# Designing a minibinder against a putative Rickettsia 17 kDa surface antigen

A protein surface that mixes hydrophobic side chains with charged ones poses a chemical problem: a binder must cover the former without stranding the latter away from water or a polar partner. The putative Rickettsia 17 kDa surface antigen from Rhodospirillales presents such a surface, formed by a β-sheet and an arginine-rich C-terminal loop. All structures and effects described here come from computational prediction, and real binding may differ.

Target sequence: MDAADNAGLQGALRQVAAKPVDEVVGWANPDSGKRGAVKILRDGYDSDNRPCREFHSVVILDKLYQHATGFLCRQPDGAWEVADLREFPLFRRPD

Starting binder, 88 residues: GQESYSFEEFKKNFTIELGPDGELYLVYDRAKLDNPANLVVLFDIIRRLFPDATSRELERALRKFDEVAERGEDSVSIAALRRAAEAN

Backbone model:
């Protein structure tokens, strides 16, 4: 993932943080050919009673893809911050 | 429920079917797995099938799904996904 790929993913996360659980937000980088999607899985709160949303992300890297999960938690300044990110191993796309 | 659920979206590209062996199968279209939105939906289906699973158990189930799909199969038994999730 280069900087433009990461910007696409970050933009999708900002969008999905404001959306319902069942809504999918996609992103693509036409220059690299990389693309992905994100979805909120559930809503909740952390131990400090801050709103948190569990998300799932998939990135397609040509013939490989990667799942990841994490949380978007509302910080005191109003921003969403990623926490507890867990990246799965790279999987190979079926032909 | 009175509102549309994500399960109806899942029915479009993924179904749960009873096989002749008496086992439940997750049935899918391998051609649609190149769309990341369908992979996100797949993940949520598997997560809901195993609501008590840890992140590592879900990872193992997803790996099993991927291995089955990579072999050219269009279905995988729920029991096989569960066995993979529970393996050490």
């Amino acid at each position: 993932m280069d900087a433009a790929d990461n910007a696409g993913l970050q933009g999708a996360l900002r969008q999905v943080a404001a959306k319902p659980v069942d809504e999918v937000v996609g992103w693509a980088n036409p220059d690299s050919g990389k693309r992905g999607a994100v979805k909120i899985l559930r809503d909740g709160y952390d131990s400090d009673n801050r709103p948190c949303r569990e998300f799932h992300s998939v990135v397609i890297l040509d013939k490989l893809y990667q799942h990841a999960t994490g949380f978007l938690c509302r910080q005191p300044d109003g921003a969403w911050e990623v926490a507890d990110l867990r990246e799965f191993p790279l999987f190979r796309r079926p032909d | 429920g009175q509102e549309s659920y994500s399960f109806e979206e899942f029915k479009k590209n993924f179904t749960i079917e009873l096989g002749p062996d008496g086992e439940l199968y997750l049935v899918y279209d391998r051609a649609k797995l190149d769309n990341p939105a369908n992979l996100v939906v797949l993940f949520d289906i598997i997560r809901r099938l195993f609501p008590d699973a840890t992140s590592r158990e879900l990872e193992r189930a997803l790996r099993k799904f991927d291995e089955v799909a990579e072999r050219g199969e269009d279905s995988v038994s729920i029991a096989a996904l569960r066995r993979a999730a529970e393996a050490n």

Each variant is built on, and compared with, the best design so far, called the working design. Mutations always refer to the binder.

## The sheet face and adjoining loop

The first variant combines P36V, L62Y and D66F. Binder Pro36 rests on target Arg35, Gly36, Ala37 and Ile60, Leu62 on target His67, Phe88 and Phe91, and Asp66 hydrogen-bonds to target Tyr65. The combination is expected to reduce affinity. Val36 and Tyr62 keep the same partners, while Phe66 reaches target Pro94 but cannot hydrogen-bond to Tyr65. Binder Asp34 also loses its backbone bond to target Arg35, so lost polar contacts may outweigh the added packing.

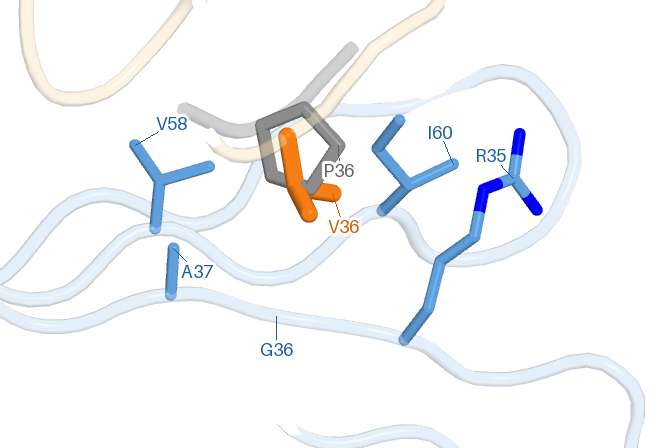
P36V beside target Arg35, Gly36, Ala37 and Ile60, with the old side chain gray, the new one orange and target residues blue. Only one of the repeated predictions is pictured each time, with dashes for its possible hydrogen bonds; the discussion ignores those that don't recur across predictions.

R63E reverses the charge of a helix 4 residue lying against target Phe91. This is expected to enhance affinity, and the mutation is carried forward. Glu63 still touches Phe91, and binder Glu70 actually loses its salt bridge to target Arg92, so direct contacts explain little. An acid may simply suit this positively charged loop better.

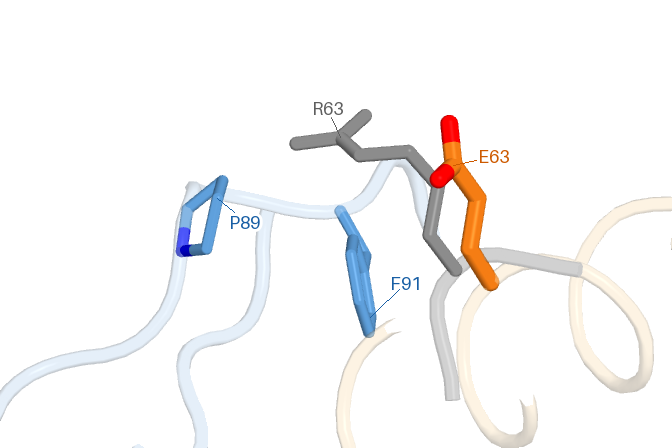
R63E near target Pro89 and Phe91.

F7Y and F43Y each add a hydroxyl to a ring. Binder Phe7 lies on target Asp22 and Lys39, with a backbone bond to Asp22, and Phe43 sits among target Leu41, His56, Thr69 and Phe88. The pair is expected to enhance affinity, and both join the working design. The tyrosines keep those contacts, and binder Ser55 gains a backbone bond to target Arg86. Tyrosine may suit these partly polar surroundings, although neither hydroxyl shows a new bond to the target.

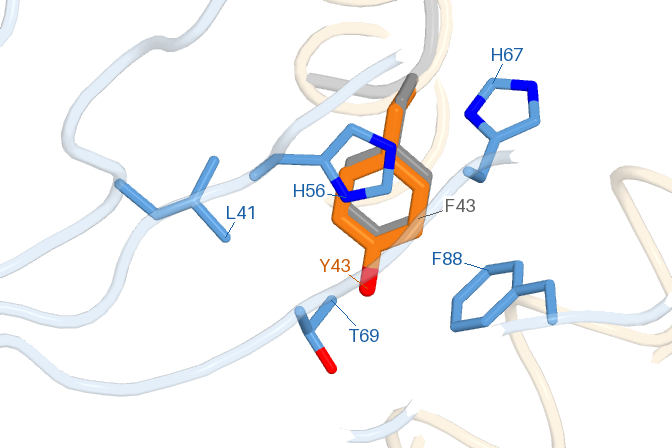
F43Y among target Leu41, His56, Thr69 and Phe88.

Next come G1L, Y7R and E59W. Binder Gly1 grazes target Gly26 to Ala28, Tyr7 lies on target Asp22 and Lys39, and Glu59 forms a salt bridge with target Arg86. Together the mutations are expected to reduce affinity. Leu1 gains a backbone bond to target Ala28, Arg7 pairs with Asp22 but leaves Lys39, and Trp59 extends to target Phe91. The bridge to Arg86 disappears, as does Ser55's backbone bond to it, which plausibly offsets those gains.

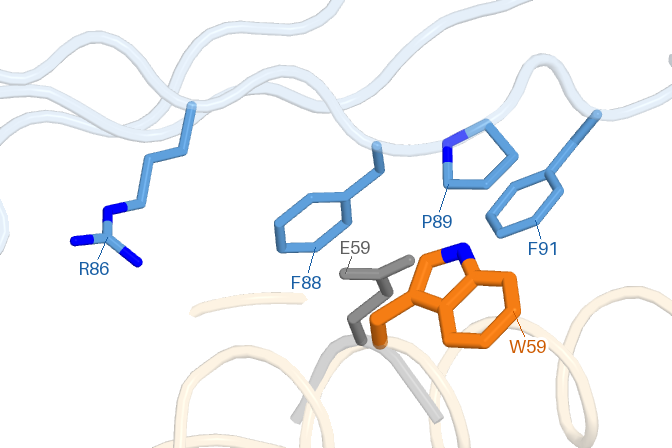
E59W beside target Arg86, Phe88, Pro89 and Phe91.

## Helix 3 and its surroundings

Binder Arg47 lies against target Leu41 and hydrogen-bonds to its backbone. Replacing it through R47L is expected to reduce affinity. Leucine touches target Leu41 and Arg42, but its side chain has no hydrogen-bond donor, which probably accounts for the decline.

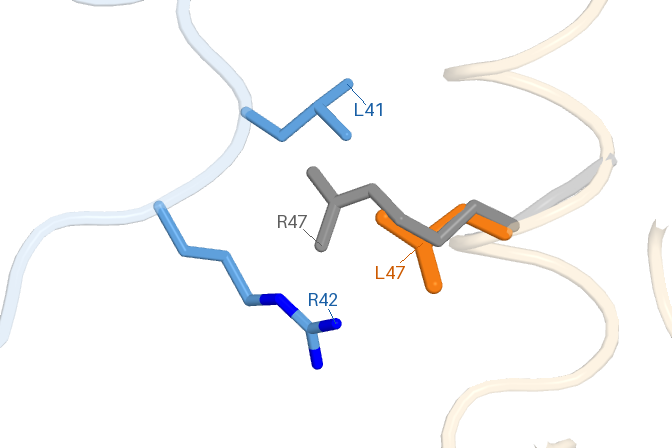
R47L next to target Leu41 and Arg42.

R47M puts a longer, more flexible side chain at the same Leu41 contact. It too is expected to reduce affinity. Methionine preserves the packing without the hydrogen bond, strengthening the inference that arginine's polar tip matters here.

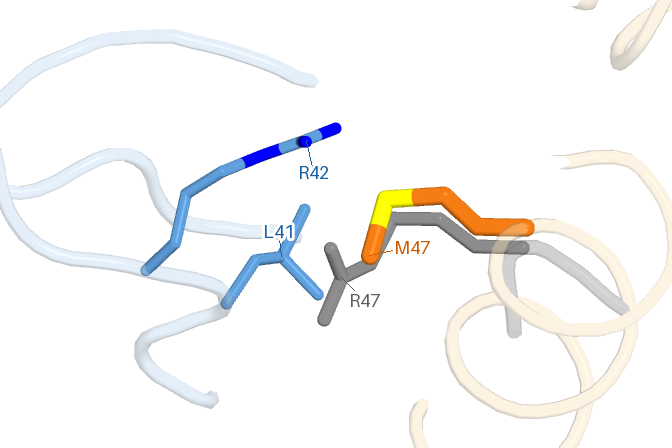
R47M next to target Leu41 and Arg42.

Another variant joins S4F, V40M and E63R. Binder Ser4 hydrogen-bonds to target Glu23, Val40 sits on target Ala37, Lys39 and Val58, and Glu63 touches target Phe91. This set is expected to reduce affinity sharply. Phe4 settles on target Lys19 and Val25, and Met40 spreads to target Val24, Val38 and His56, but binder Tyr5 and Tyr7 lose their backbone bonds to target Val24 and Asp22. Methionine may be crowding that strand pairing apart, while Arg63 undoes an earlier gain.

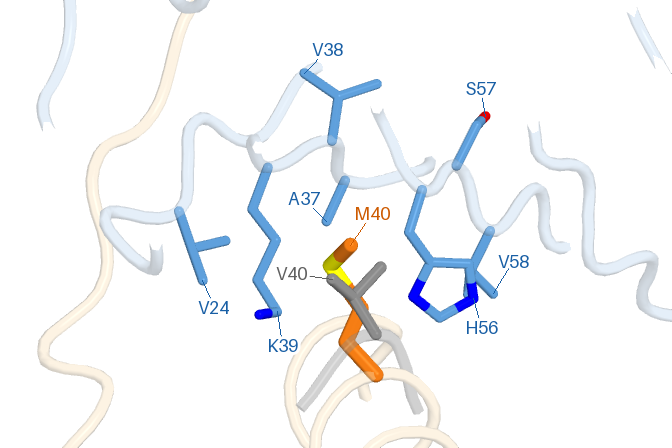
V40M among target Val24, Ala37, Lys39, His56 and Val58.

D34Q, R47F and E70I remove charges that engage the target: Asp34 pairs with target Arg93, Arg47 bonds to the Leu41 backbone, and Glu70 pairs with target Arg92 in the current model. Affinity is expected to fall steeply. Gln34 keeps a neutral hydrogen bond to Arg93, Ile70 merely leans on Arg92, and Phe47 moves from Leu41 toward target His56, Thr69 and Phe88. The combined loss of polar anchoring is a likely cause.

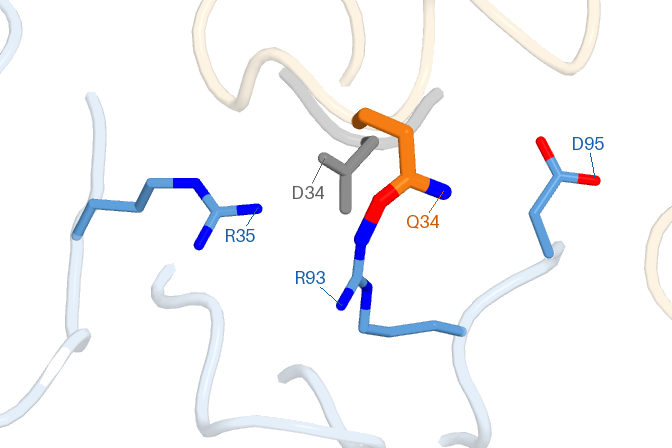
D34Q near target Arg35, Arg93 and Asp95.

## Helix 4 and the C-terminal loop

Binder Asp66 hydrogen-bonds to target Tyr65 and touches Phe91. The conservative mutation D66N is expected to enhance affinity and is retained. Asn66 keeps both contacts, packs against Tyr65 and adds a hydrogen bond to the backbone of target Arg92. Unlike a carboxylate, its amide can donate to a backbone carbonyl, a likely source of the benefit.

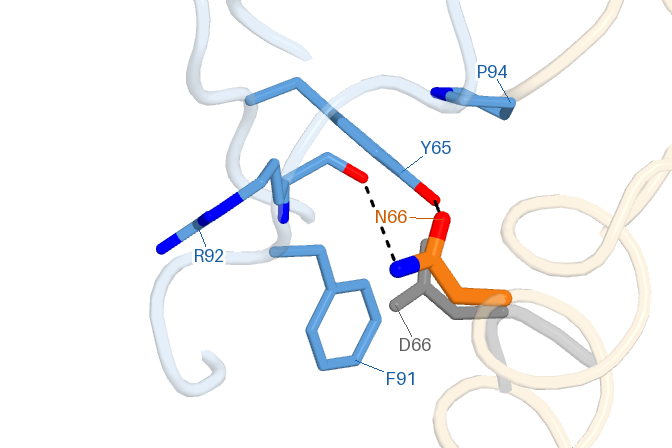
D66N among target Tyr65, Phe91, Arg92 and Pro94.

Y7F removes the hydroxyl from the ring on target Asp22 and Lys39, while R56E changes a residue that only brushes target Arg86. The pair is expected to leave affinity about unchanged and is not adopted. Phe7 reproduces the tyrosine's contacts, and Glu56 packs against Arg86 without a salt bridge. The hydroxyl at position 7 therefore seems dispensable, unless the two effects cancel.

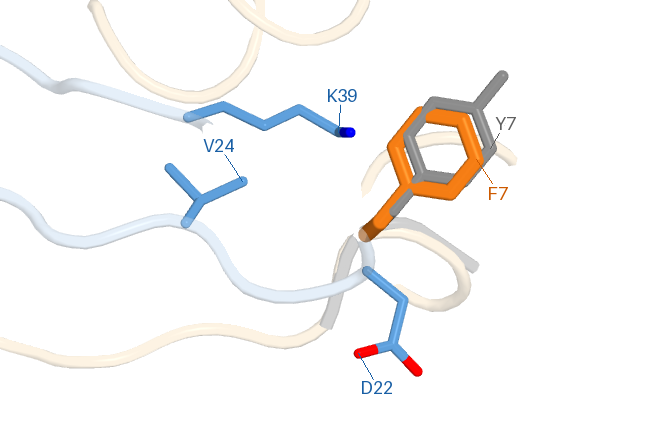
Y7F beside target Asp22, Val24 and Lys39.

R56L, E59K and E70G alter helix 4, where Arg56 skims target Arg86, Glu59 pairs with that arginine, and Glu70 leans on target Arg92. The variant is expected to reduce affinity. Leu56 and Gly70 make little or no contact, and Lys59 stays on target Phe88 and Pro89 without the salt bridge. Binder Ser55 also releases Arg86, which probably disfavors a positive neighbor in place of its acidic partner.

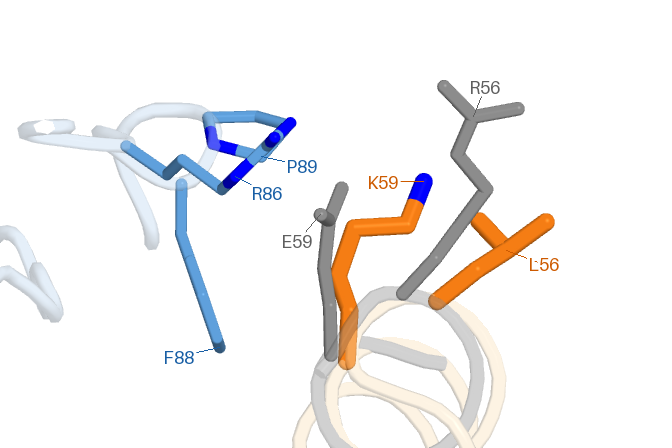
E59K and R56L near target Arg86, Phe88 and Pro89.

## The edge of the sheet

E3W and E70F introduce aromatic rings at Glu3, whose backbone pairs with target Gly26, and Glu70, which rests on target Arg92. Essentially no change in affinity is expected, so the working design stands. Trp3 keeps the backbone bond and covers target Gly26, Trp27 and Ala28, and Phe70 stays on Arg92. Binder Arg48 loses a salt bridge to target Asp22, perhaps cancelling the extra packing.

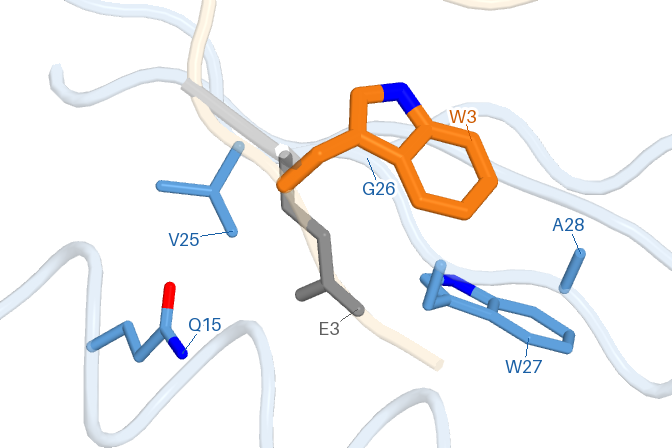
E3W over target Gly26, Trp27 and Ala28.

S4F and R56E return, now together and with D74N. Binder Ser4 bonds to target Glu23, Arg56 barely reaches target Arg86, and Asp74 has no stable target contact. This combination is expected to enhance affinity, and all three mutations are kept. Phe4 lies on target Lys19 and Val25, Glu56 meets Arg86, Asn74 stays off the interface, and binder Gln2 gains a bond to the backbone of target Gly11. Covering valine and the hydrocarbon stem of lysine with a ring is a plausible benefit, though no mutation is isolated.

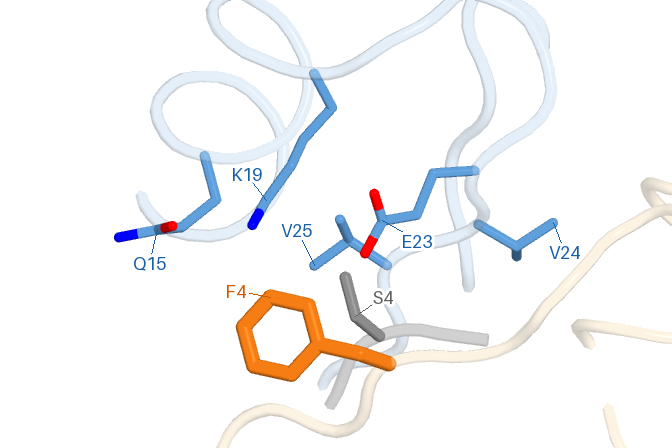
S4F beside target Lys19, Glu23 and Val25.

F4E, V40M and R47Q replace the ring on target Lys19 and Val25, the valine on target Ala37, Lys39 and Val58, and the arginine bonded to target Leu41. A large drop in affinity is expected. Glu4 pairs with Lys19 but sits near the like-charged target Glu23, and Gln47 makes no lasting contact. Met40 again spreads toward target Val24 while binder Tyr7 loses its backbone bond to Asp22, a recurrence that suggests crowding.

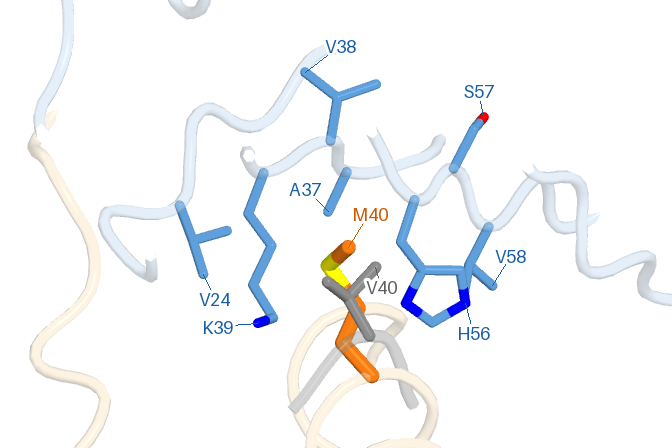
V40M against target Val24, Val38, Lys39, His56 and Val58.

## Around target Tyr65 and His67

E3Y, D34F and E59D alter the residue paired with the target Gly26 backbone and the acids bridging to target Arg93 and Arg86, respectively. The set is expected to reduce affinity greatly. Tyr3 keeps its backbone bond and Asp59 its salt bridge, although binder Glu56 leaves Arg86. Phe34 moves onto target Tyr65, Pro94 and Asp95, giving up both Arg93 and a backbone bond to target Arg35, which may be the main cost.

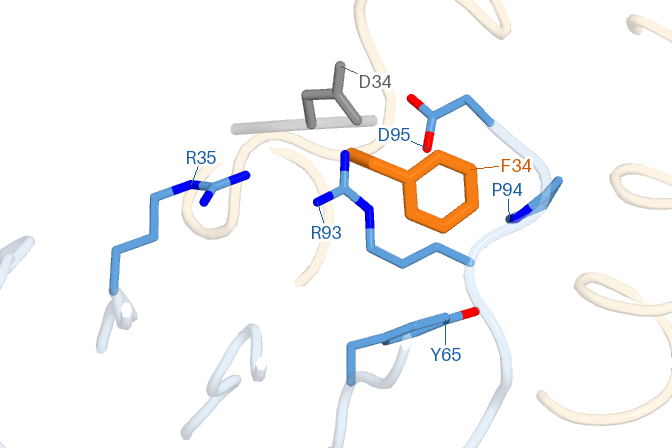
D34F near target Arg35, Tyr65, Arg93, Pro94 and Asp95.

D34W accompanies Y43Q, replacing the acid that engages target Arg35 and Arg93 and the ring among target Leu41, His56, Thr69 and Phe88. Lower affinity is expected. Trp34 packs on target Tyr65, Arg93 and Pro94 without the former polar bonds. Gln43 hydrogen-bonds to target His67 and the Ala68 backbone but abandons Leu41, Thr69 and Phe88, and binder Arg47 loses its bond to Leu41. The new contacts apparently do not compensate.

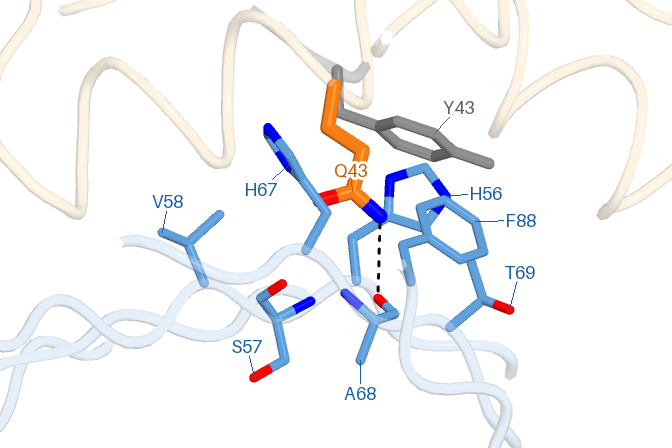
Y43Q near target His56, His67, Ala68, Thr69 and Phe88.

Y5N, L39F and E70Q change binder Tyr5 on target Val24, Leu39 on target Val58 and Tyr65, and Glu70 at the fringe of the C-terminal loop. These mutations are expected to reduce affinity. Phe39 and Gln70 both reach target Pro94, and Gln70 bonds to the Arg92 backbone. However, Asn5 keeps only its backbone bond to Val24, and binder Asn66 leaves target Phe91, so lost packing may be responsible.

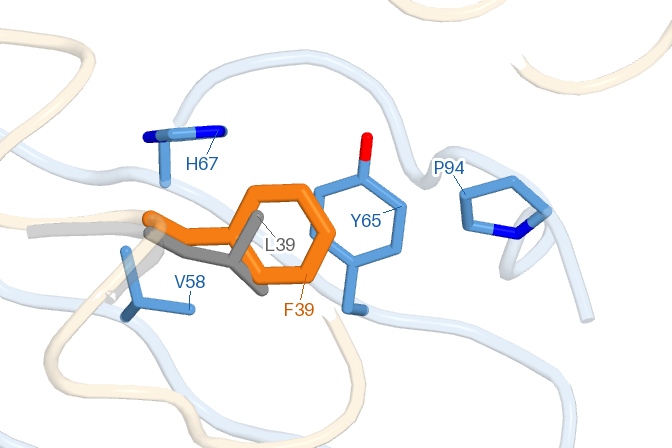
L39F among target Val58, Tyr65, His67 and Pro94.

## The assembled interface

The best design carries S4F, F7Y, F43Y, R56E, R63E, D66N and D74N. It is expected to have much higher affinity than the starting binder, and its interface is modelled with confidence.

Final sequence: GQEFYSYEEFKKNFTIELGPDGELYLVYDRAKLDNPANLVVLYDIIRRLFPDATSEELERALEKFNEVAERGENSVSIAALRRAAEAN

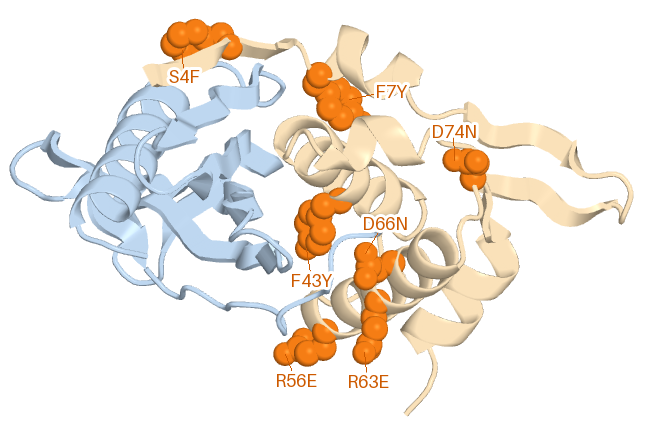
The final complex, with the target pale blue, the binder pale orange and side chains that differ from the start as orange spheres.

The predictions favor a binder whose N-terminal residues pair backbone to backbone with target Asp22, Val24, Gly26 and Ala28, with rings at positions 4, 5 and 7 covering nearby side chains. On the sheet face, they favor compact hydrophobic residues at binder positions 36, 39 and 40, an aromatic at 43, and Arg47 bonded to the target Leu41 backbone. Along the target's loop, they favor Asp34 opposite Arg93, Glu59 opposite Arg86, Leu62 against Phe88 and Phe91, an acid at 63, and Asn66 linking Tyr65 to the Arg92 backbone.

The clearest changes to avoid are hydrophobic replacement of Arg47 and a positive charge at 63. Methionine at 40 and loss of the acids at 34 or 59 also appear unfavorable, though they occur only in combinations. In these models, extra packing generally does not repay the loss of a well-placed hydrogen bond or salt bridge.